A tryptophan in a loop near the C terminus, set among charged residues, marks this site on the target, a bacterial thioredxin-family protein.

Target sequence: MKITILGPGCARCHETHDLVLEVLAENAIEADVEFVTDRGEIDRAGITATPAVIVDERLMVLGRVPRRGEVEGWLVPGKEIDRWWTRKR

Starting antibody Fv: VH: QITLKESGPTLVKPTQTLTLTCSFSGFSLSTSGVAVGWIRQPPGKALEWLALIFSSDNKYHTTSLKTRLTISKDTSKNQVVLTMTNMDPVDTATYYCARRGPGDGDDVFGLDIWGQGTTVTVSS VL: ELVLTQPPSVSAAPGQKVTISCSGSSSIIRYNFISWYQQLPGTAPKLLIYDNSKRASGIPDRFSGSKSGTSATLGITGLQTGDEADYYCGTEDPVAEAVVFGGGTELTVL

Folding the sequences together gives this model.
């Protein structure tokens, strides 16, 4: 599982990053987590608002801090209540 | 064989509530990731998604109609029900239910099986 | 806000190839799986393509799908008069928690 958090390092971007790490740790989930802060890379990714979170190449949230329940639904097996997409792998 | 069929009134009056039932067979809404949705199409116009209900019982509605729409399921009867309040002549359309497949492995399915549709006319 | 844009109509002669585009905002096409639907006159829509490029069961290989950046494309080769229909792109968007369809493209086979 690969998770990318995008944002130039604002407070909401760090809050989002910390929340993702917290959910992973609380549930003992291994993931490759990347925090992209370079504006050039954010622009090339087509991200127009921050924070943004991409999980396995699917954009999950744009321009706001996700709720804990949302992050759990993305990442935690058995809490994947509804995926609007099929997560590959 | 997977099938879905829409049923309900074909004529309603303005301000009345429309209730449509999708009866399906060949799959279960107890399967993780499976959903049933409602889509409408006014005569000569584009498809418009209305609502979707997942096996988890989570429900999603198009934003513009959210306050008018209710979607529910009865897994034991293989039915999904759409209720739309305060009907208006502009709501005249063919209403479809469709299955959203579960997706498996690397595959993501769209609305892979559709009902034949039921035409609802809203007129005095 | 959530808009998938398709040309209103396209046309080509029998035996020729046609493409139908589906474009959207910088993120909606790029990060989502695109499906394509055929609606023959007087009938329900039918899934042609899912997961950007995979053909649904029973769909001949003269129908193809692709995605590049912010645009998706349906290709139809060897056009037949029976291909005259409306074609819709669609996707599921987790950001909006919505299913989105394009406005549809009317294909005429001249």
């Amino acid at each position: 599982m690969k998770i990318t958090i995008l944002g130039p390092g604002c407070a909401r971007c760090h809050e989002t990053h910390d929340l993702v790490l917290e959910v992973l740790a609380e549930n003992a989930i291994e993931a490759d987590v990347e925090f992209v802060t370079d504006r050039g890379e954010i622009d090339r990714a087509g991200i127009t608002a921050t924070p943004a979170v991409i999980v396995d190449e699917r954009l999950m949230v744009l321009g706001r801090v996700p709720r804990r329940g949302e992050v759990e639904g993305w990442l935690v097996p058995g809490k994947e209540i509804d995926r609007w997409w099929t997560r590959k792998r | 064989q997977i099938t879905l069929k829409e049923s309900g009134p074909t004529l309603v009056k303005p301000t009345q509530t429309l209730t449509l039932t999708c009866s399906f067979s060949g799959f279960s809404l107890s399967t993780s990731g499976v959903a049933v949705g409602w889509i409408r199409q006014p005569p000569g116009k584009a498809l418009e998604w209305l609502a979707l209900i997942f096996s988890s019982d989570n429900k999603y509605h198009t934003t513009s109609l959210k306050t008018r729409l209710t979607i529910s399921k009865d897994t034991s009867k293989n039915q999904v029900v759409l209720t739309m309040t305060n009907m208006d002549p502009v709501d005249t359309a063919t209403y479809y239910c469709a299955r959203r497949g579960p997706g498996d492995g690397d595959d993501v399915f769209g609305l892979d099986i559709w009902g034949q549709g039921t035409t609802v006319t809203v007129s005095s | 806000e959530l808009v998938l844009t398709q040309p209103p109509s396209v046309s080509a002669a029998p035996g020729q190839k046609v493409t139908i585009s589906c474009s959207g905002s910088s993120s909606i096409i790029r990060y989502n799986f695109i499906s394509w639907y055929q609606q023959l006159p007087g009938t329900a829509p039918k899934l042609l393509i899912y997961d950007n490029s995979k053909r649904a069961s029973g769909i001949p290989d003269r129908f193809s799908g692709s995605k590049s950046g912010t645009s998706a494309t349906l290709g139809i080769t060897g056009l037949q008069t029976g291909d005259e229909a409306d074609y819709y792109c669609g996707t599921e968007d987790p950001v909006a928690e919505a299913v989105v369809f394009g406005g549809g493209t009317e294909l005429t086979v001249l």

All structures and binding changes here are computed rather than measured. Numbering is sequential along each chain and follows no antibody scheme. Antibody residues are labelled heavy-chain or light-chain, and all others belong to the target.

Initially that tryptophan, Trp84, lies against heavy-chain Leu52, Tyr60 and Arg100 and light-chain Glu92 and Val99. CDR-H2 gathers around target Asp82, while the light chain covers Arg44 to Ile47 and the strand from Arg58 to Leu62. Each variant is made from the working design, the best so far.

## Variant 1

With heavy-chain Leu52Val, Phe54Arg and Asp104Asn, predicted binding seems weaker than for the starting design. The valine still meets Trp84, but the arginine trades packing against Asp82 for a hydrogen bond to the Arg83 backbone. Heavy-chain Tyr60 also releases Asp82, suggesting a looser grip on that aspartate.

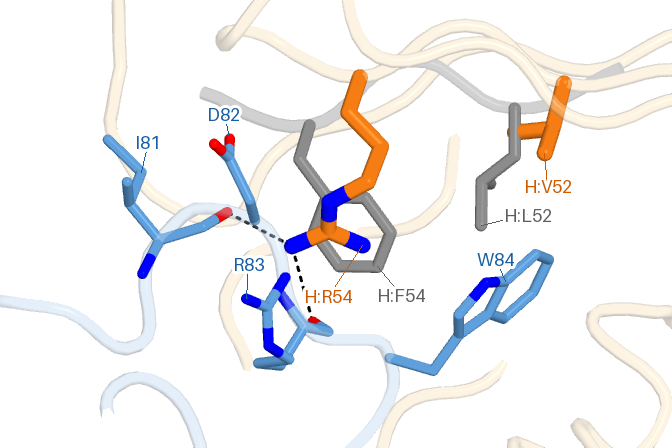
Heavy-chain Phe54Arg and Leu52Val near Asp82, Arg83 and Trp84, with old side chains gray, new ones orange and target residues blue. Dashes in these pictures mark polar contacts in a single prediction; the description keeps to bonds found in a majority of the models.

## Variant 2

Heavy-chain Pro102Gly with light-chain Phe33Asp and Pro94Val should, by prediction, bind more tightly, and this becomes the working design. In CDR-L1, where phenylalanine rested against Arg58, aspartate forms salt bridges with both Arg58 and Arg87. The valine keeps the proline's partners, the glycine grazes Arg87, and heavy-chain Phe109 gains packing there. Charge pairing plausibly helps, although no edit is isolated.

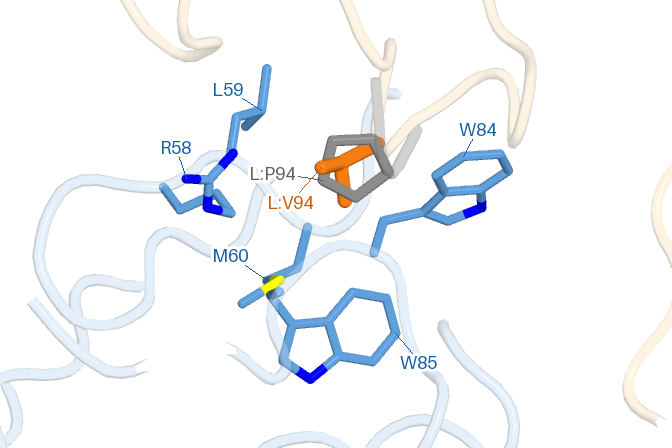
Light-chain Pro94Val beside target Arg58, Met60 and Trp85.

## Variant 3

Taken together, heavy-chain Asn58Ser, Asp104Ser and Phe109Asp are predicted to weaken binding relative to the working design. The new CDR-H3 aspartate pairs with Lys88, but the phenylalanine's packing against Arg87 goes, as does the bridge from light-chain Asp51 to that arginine. Arg87 may be the more valuable partner.

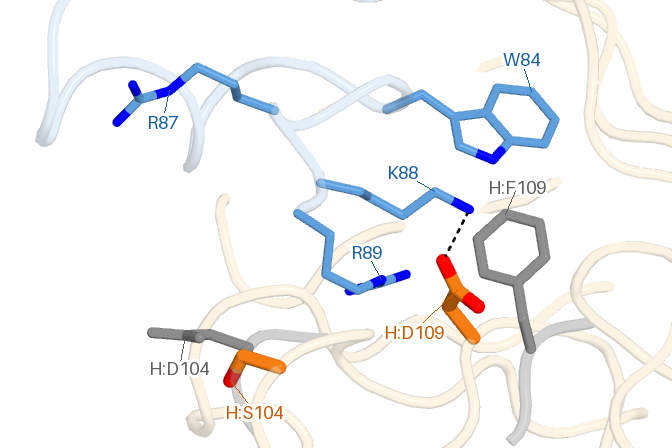
Heavy-chain Phe109Asp and Asp104Ser beside target Arg87 and Lys88.

## Variant 4

Modelled binding with heavy-chain Tyr60Leu and light-chain Val94Ile and Glu97Ile seems far weaker than for the working design. The leucine contacts Arg83 instead of Trp84. Light-chain Ile94 leaves Arg58, Met60 and Trp85 for Trp84, and light-chain Asp33 loses its bridge to Arg58, suggesting a poorer fit along the strand.

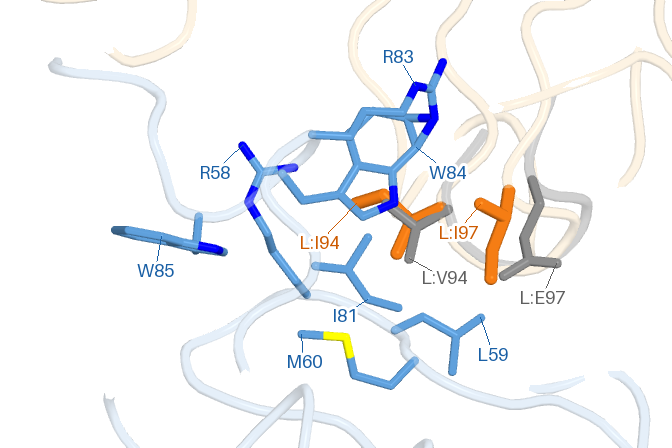
Light-chain Val94Ile and Glu97Ile beside target Arg58, Met60 and Trp84.

## Variant 5

Heavy-chain Ser56Tyr and Tyr60Arg with light-chain Val99Ile are expected to bind less tightly than the working design. The small serine hydrogen-bonded to Asp82, whereas the bulky tyrosine lies against Glu80. The pose shifts, the isoleucine loses hold of Trp84, and contacts to Arg87 lapse, any of which could contribute.

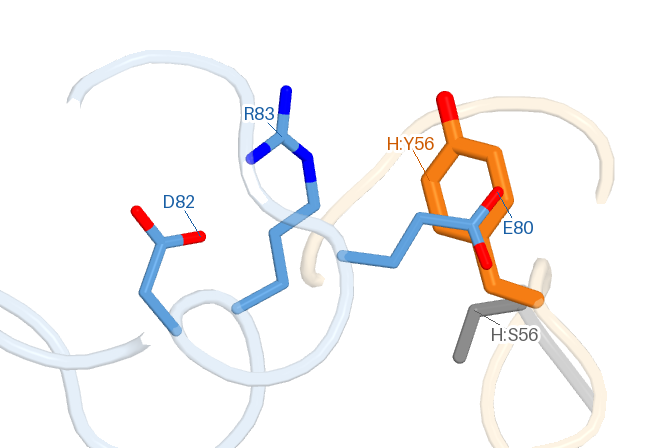
Heavy-chain Ser56Tyr beside target Glu80, Asp82 and Arg83.

## Variant 6

In combination, heavy-chain Gly102Pro and light-chain Glu92Gly and Val99Ile lower predicted affinity below that of the working design. The isoleucine keeps its Trp84 contact here, but the new glycine offers no side chain to pack, and heavy-chain Tyr60 also leaves the tryptophan. Thinner cover may be responsible, despite new contact from heavy-chain Leu111.

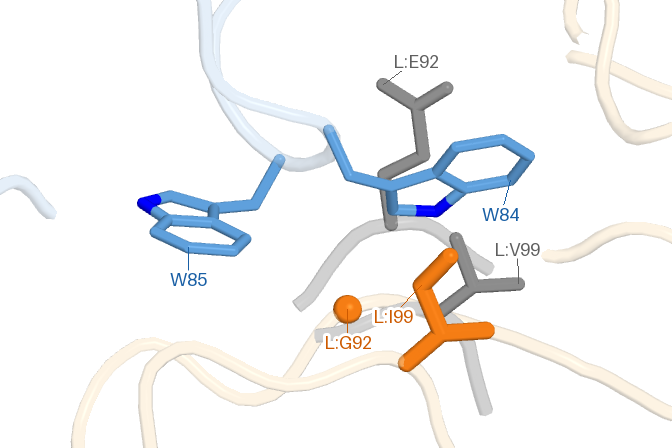
Light-chain Glu92Gly and Val99Ile beside target Trp84 and Trp85.

## Variant 7

Computed binding with heavy-chain Leu52Trp, Phe54Glu and Phe109Ala seems much weaker than for the working design. Both CDR-H2 replacements still contact Trp84, but the glutamate brings negative charge close to Asp82, and the alanine scarcely reaches Arg87. Repulsion and lost packing are plausible causes.

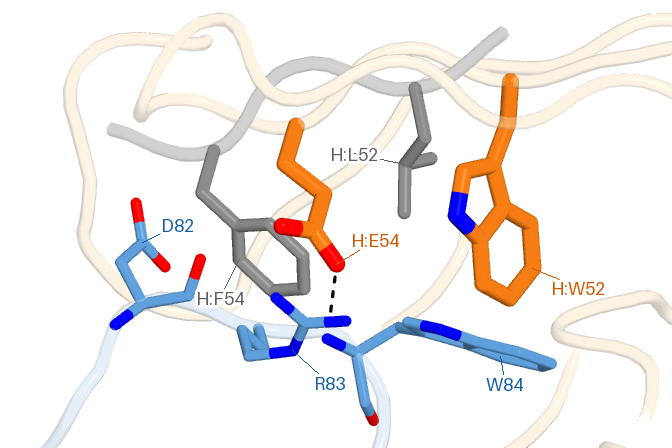
Heavy-chain Phe54Glu and Leu52Trp beside target Asp82, Arg83 and Trp84.

## Variant 8

Heavy-chain Tyr60Met and Gly102Tyr with light-chain Tyr31Asp should, as modelled, bind far less tightly than the working design. No reliable pose emerges, so the new contacts are unknown. Light-chain Tyr31 had lain against Ile47, Ile54 and Leu59, a hydrophobic patch likely to suit aspartate poorly.

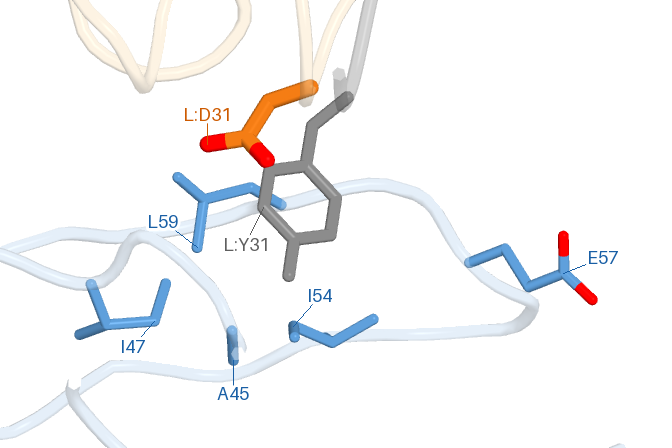
Light-chain Tyr31Asp, overlaid on the working design's pose, near target Ile47, Ile54 and Leu59.

## Variant 9

Taken as a set, heavy-chain Phe54Asn and Asp104Tyr and light-chain Ala98Ile leave predicted binding far below the working design's. The antibody cannot be placed with confidence. Removing the ring that lay against Asp82 and Trp84 may matter, since the other two positions made only glancing contact.

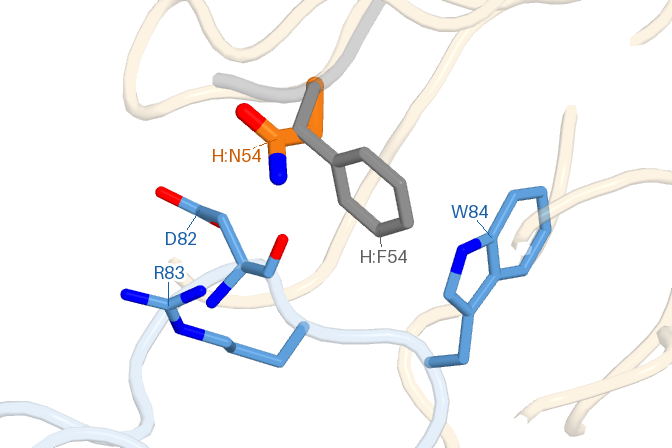
Heavy-chain Phe54Asn, overlaid on the working design's pose, near target Asp82 and Trp84.

## Variant 10

With heavy-chain Gly33Lys and light-chain Tyr31Pro and Glu92Ile, predicted affinity seems far lower than for the working design. The replaced residues had engaged Asp82, the hydrophobic patch and Trp84, respectively. With the pose uncertain, these disturbances cannot be told apart.

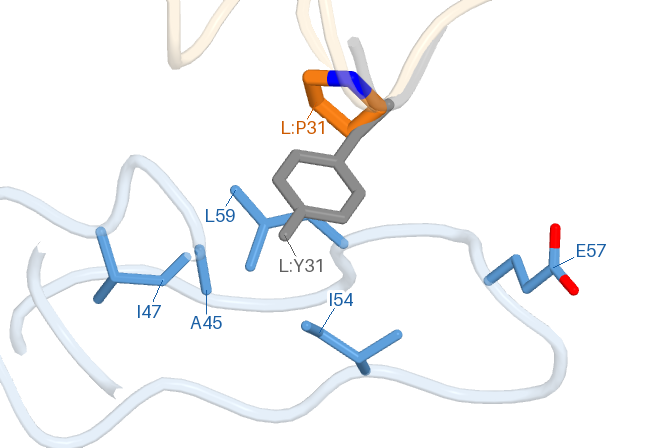
Light-chain Tyr31Pro, overlaid on the working design's pose, near target Ala45, Ile47 and Leu59.

## Variant 11

Light-chain Ser27Asn, Tyr31Trp and Asp33Phe are expected to bind less tightly than the working design. The new tryptophan retains the hydrophobic patch and the hydrogen bond to the Ala45 backbone. The phenylalanine meets Trp85 in a shifted pose, and losing the salt bridges to Arg58 and Arg87 is a likely cost.

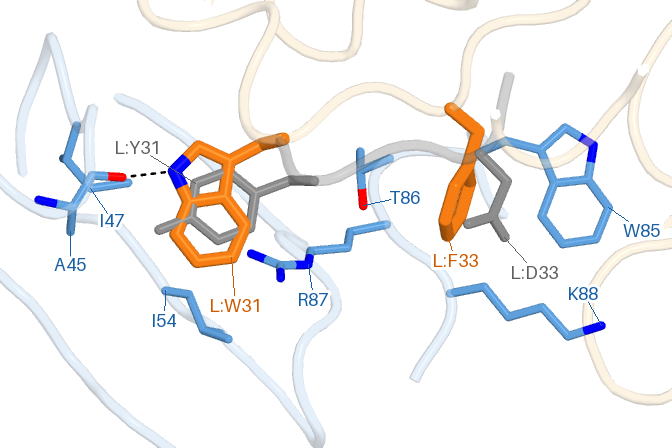
Light-chain Tyr31Trp and Asp33Phe beside target Ile47, Ile54, Trp85 and Arg87.

## Variant 12

Together, heavy-chain Tyr60Phe and light-chain Tyr31Thr and Asn32Glu give much weaker computed binding than the working design. No dependable pose is available to explain this. Threonine may be too short to span the hydrophobic patch as tyrosine did.

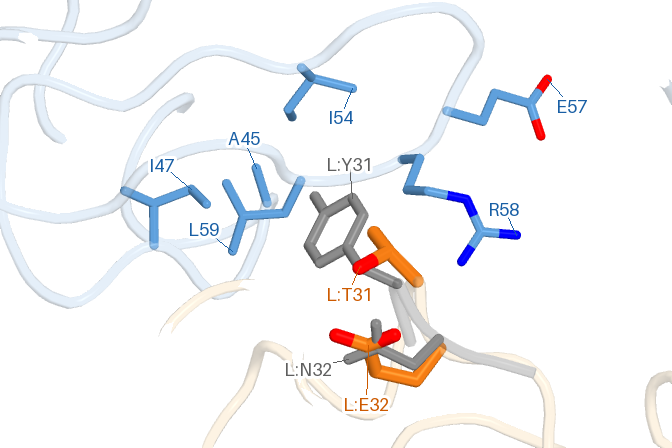
Light-chain Tyr31Thr and Asn32Glu, overlaid on the working design's pose, near target Ile54, Arg58 and Leu59.

## Variant 13

Modelled affinity with heavy-chain Asn58Leu and Asp104Tyr and light-chain Asp33Asn seems lower than for the working design. The new asparagine resembles aspartate in size but lacks its charge, and both salt bridges give way to a faint contact with Arg58. The tyrosine's packing against Lys88 apparently does not compensate.

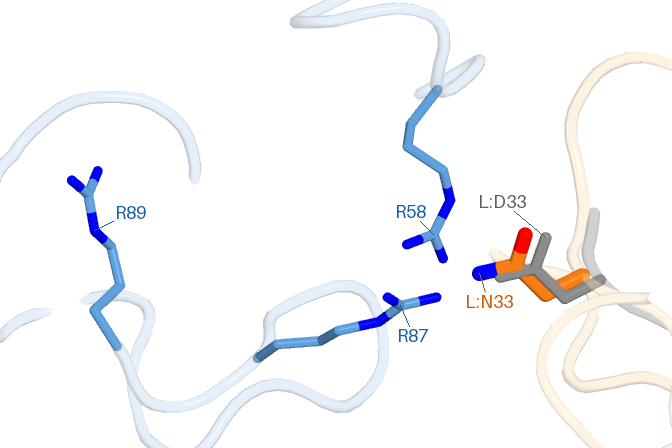
Light-chain Asp33Asn beside target Arg58, Arg87 and Arg89.

## Variant 14

Heavy-chain Ser32Pro and Leu111Phe with light-chain Ile34Val should, by prediction, bind more tightly than the working design, and all are carried forward. The CDR-H1 proline brushes Ile81 where serine brushed Asp82, and the other two make no stable target contact. Elsewhere, heavy-chain Asn58 gains a hydrogen bond to Asp82 while heavy-chain Arg100 loses one to Trp84. The contacts do not explain the gain, which might reflect altered loop shape.

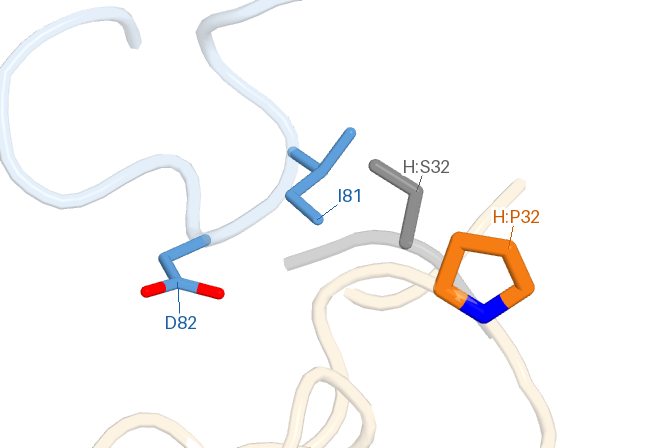
Heavy-chain Ser32Pro beside target Ile81 and Asp82.

## Variant 15

Combined, heavy-chain Leu52Ile and Ser56Gly and light-chain Tyr31Asn are predicted to bind far less tightly than the working design. The pose is unresolved, but the edits remove a hydroxyl beside Asp82 and the ring covering Ile54 and Leu59, probably weakening both regions.

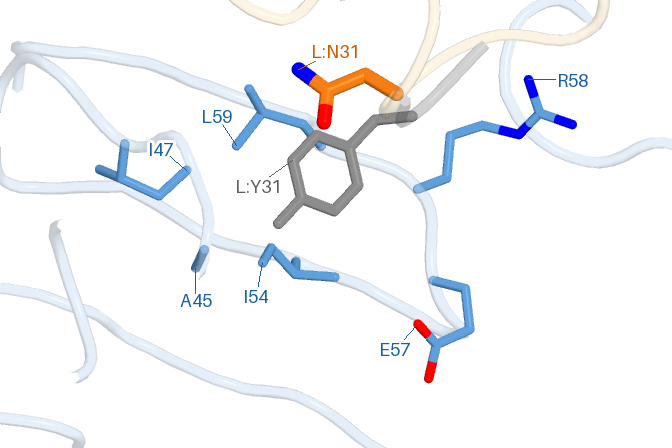
Light-chain Tyr31Asn, overlaid on the working design's pose, near target Ala45, Ile54 and Leu59.

## Final design

Variant 14 is the best overall, with better predicted binding than the start and a moderately confident interface. It carries heavy-chain Ser32Pro, Pro102Gly and Leu111Phe and light-chain Phe33Asp, Ile34Val and Pro94Val.

Final sequence: VH: QITLKESGPTLVKPTQTLTLTCSFSGFSLSTPGVAVGWIRQPPGKALEWLALIFSSDNKYHTTSLKTRLTISKDTSKNQVVLTMTNMDPVDTATYYCARRGGGDGDDVFGFDIWGQGTTVTVSS VL: ELVLTQPPSVSAAPGQKVTISCSGSSSIIRYNDVSWYQQLPGTAPKLLIYDNSKRASGIPDRFSGSKSGTSATLGITGLQTGDEADYYCGTEDVVAEAVVFGGGTELTVL

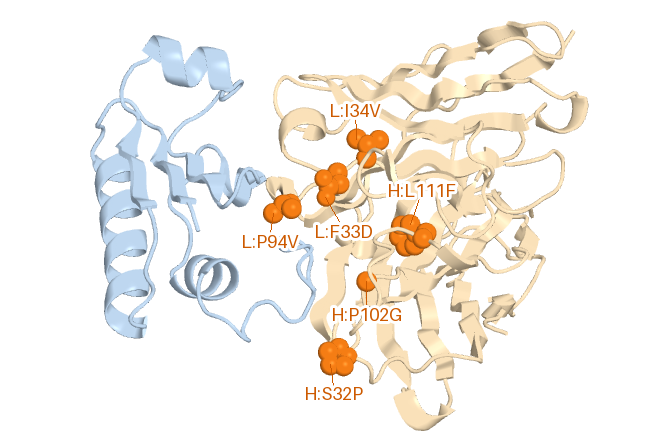
The final complex, with the target pale blue, the antibody pale orange and side chains that differ from the start as orange spheres.

Because edits always come in groups, preferences at single positions are inferences. The predictions favor an aromatic residue at light-chain position 31 over the hydrophobic patch, and an aspartate at light-chain position 33 pairing with Arg58 and Arg87. Compact valines at light-chain positions 94 and 95 cover the strand.

Around Trp84, they favor keeping heavy-chain Leu52, Phe54 and Tyr60 and light-chain Glu92 and Val99. Small polar side chains at heavy-chain positions 56 and 58 suit Asp82, and heavy-chain Phe109 supplies a ring for Arg87. They disfavor small or charged replacements for light-chain Tyr31, neutralizing light-chain Asp33, placing negative charge beside Asp82, and thinning the packing around Trp84.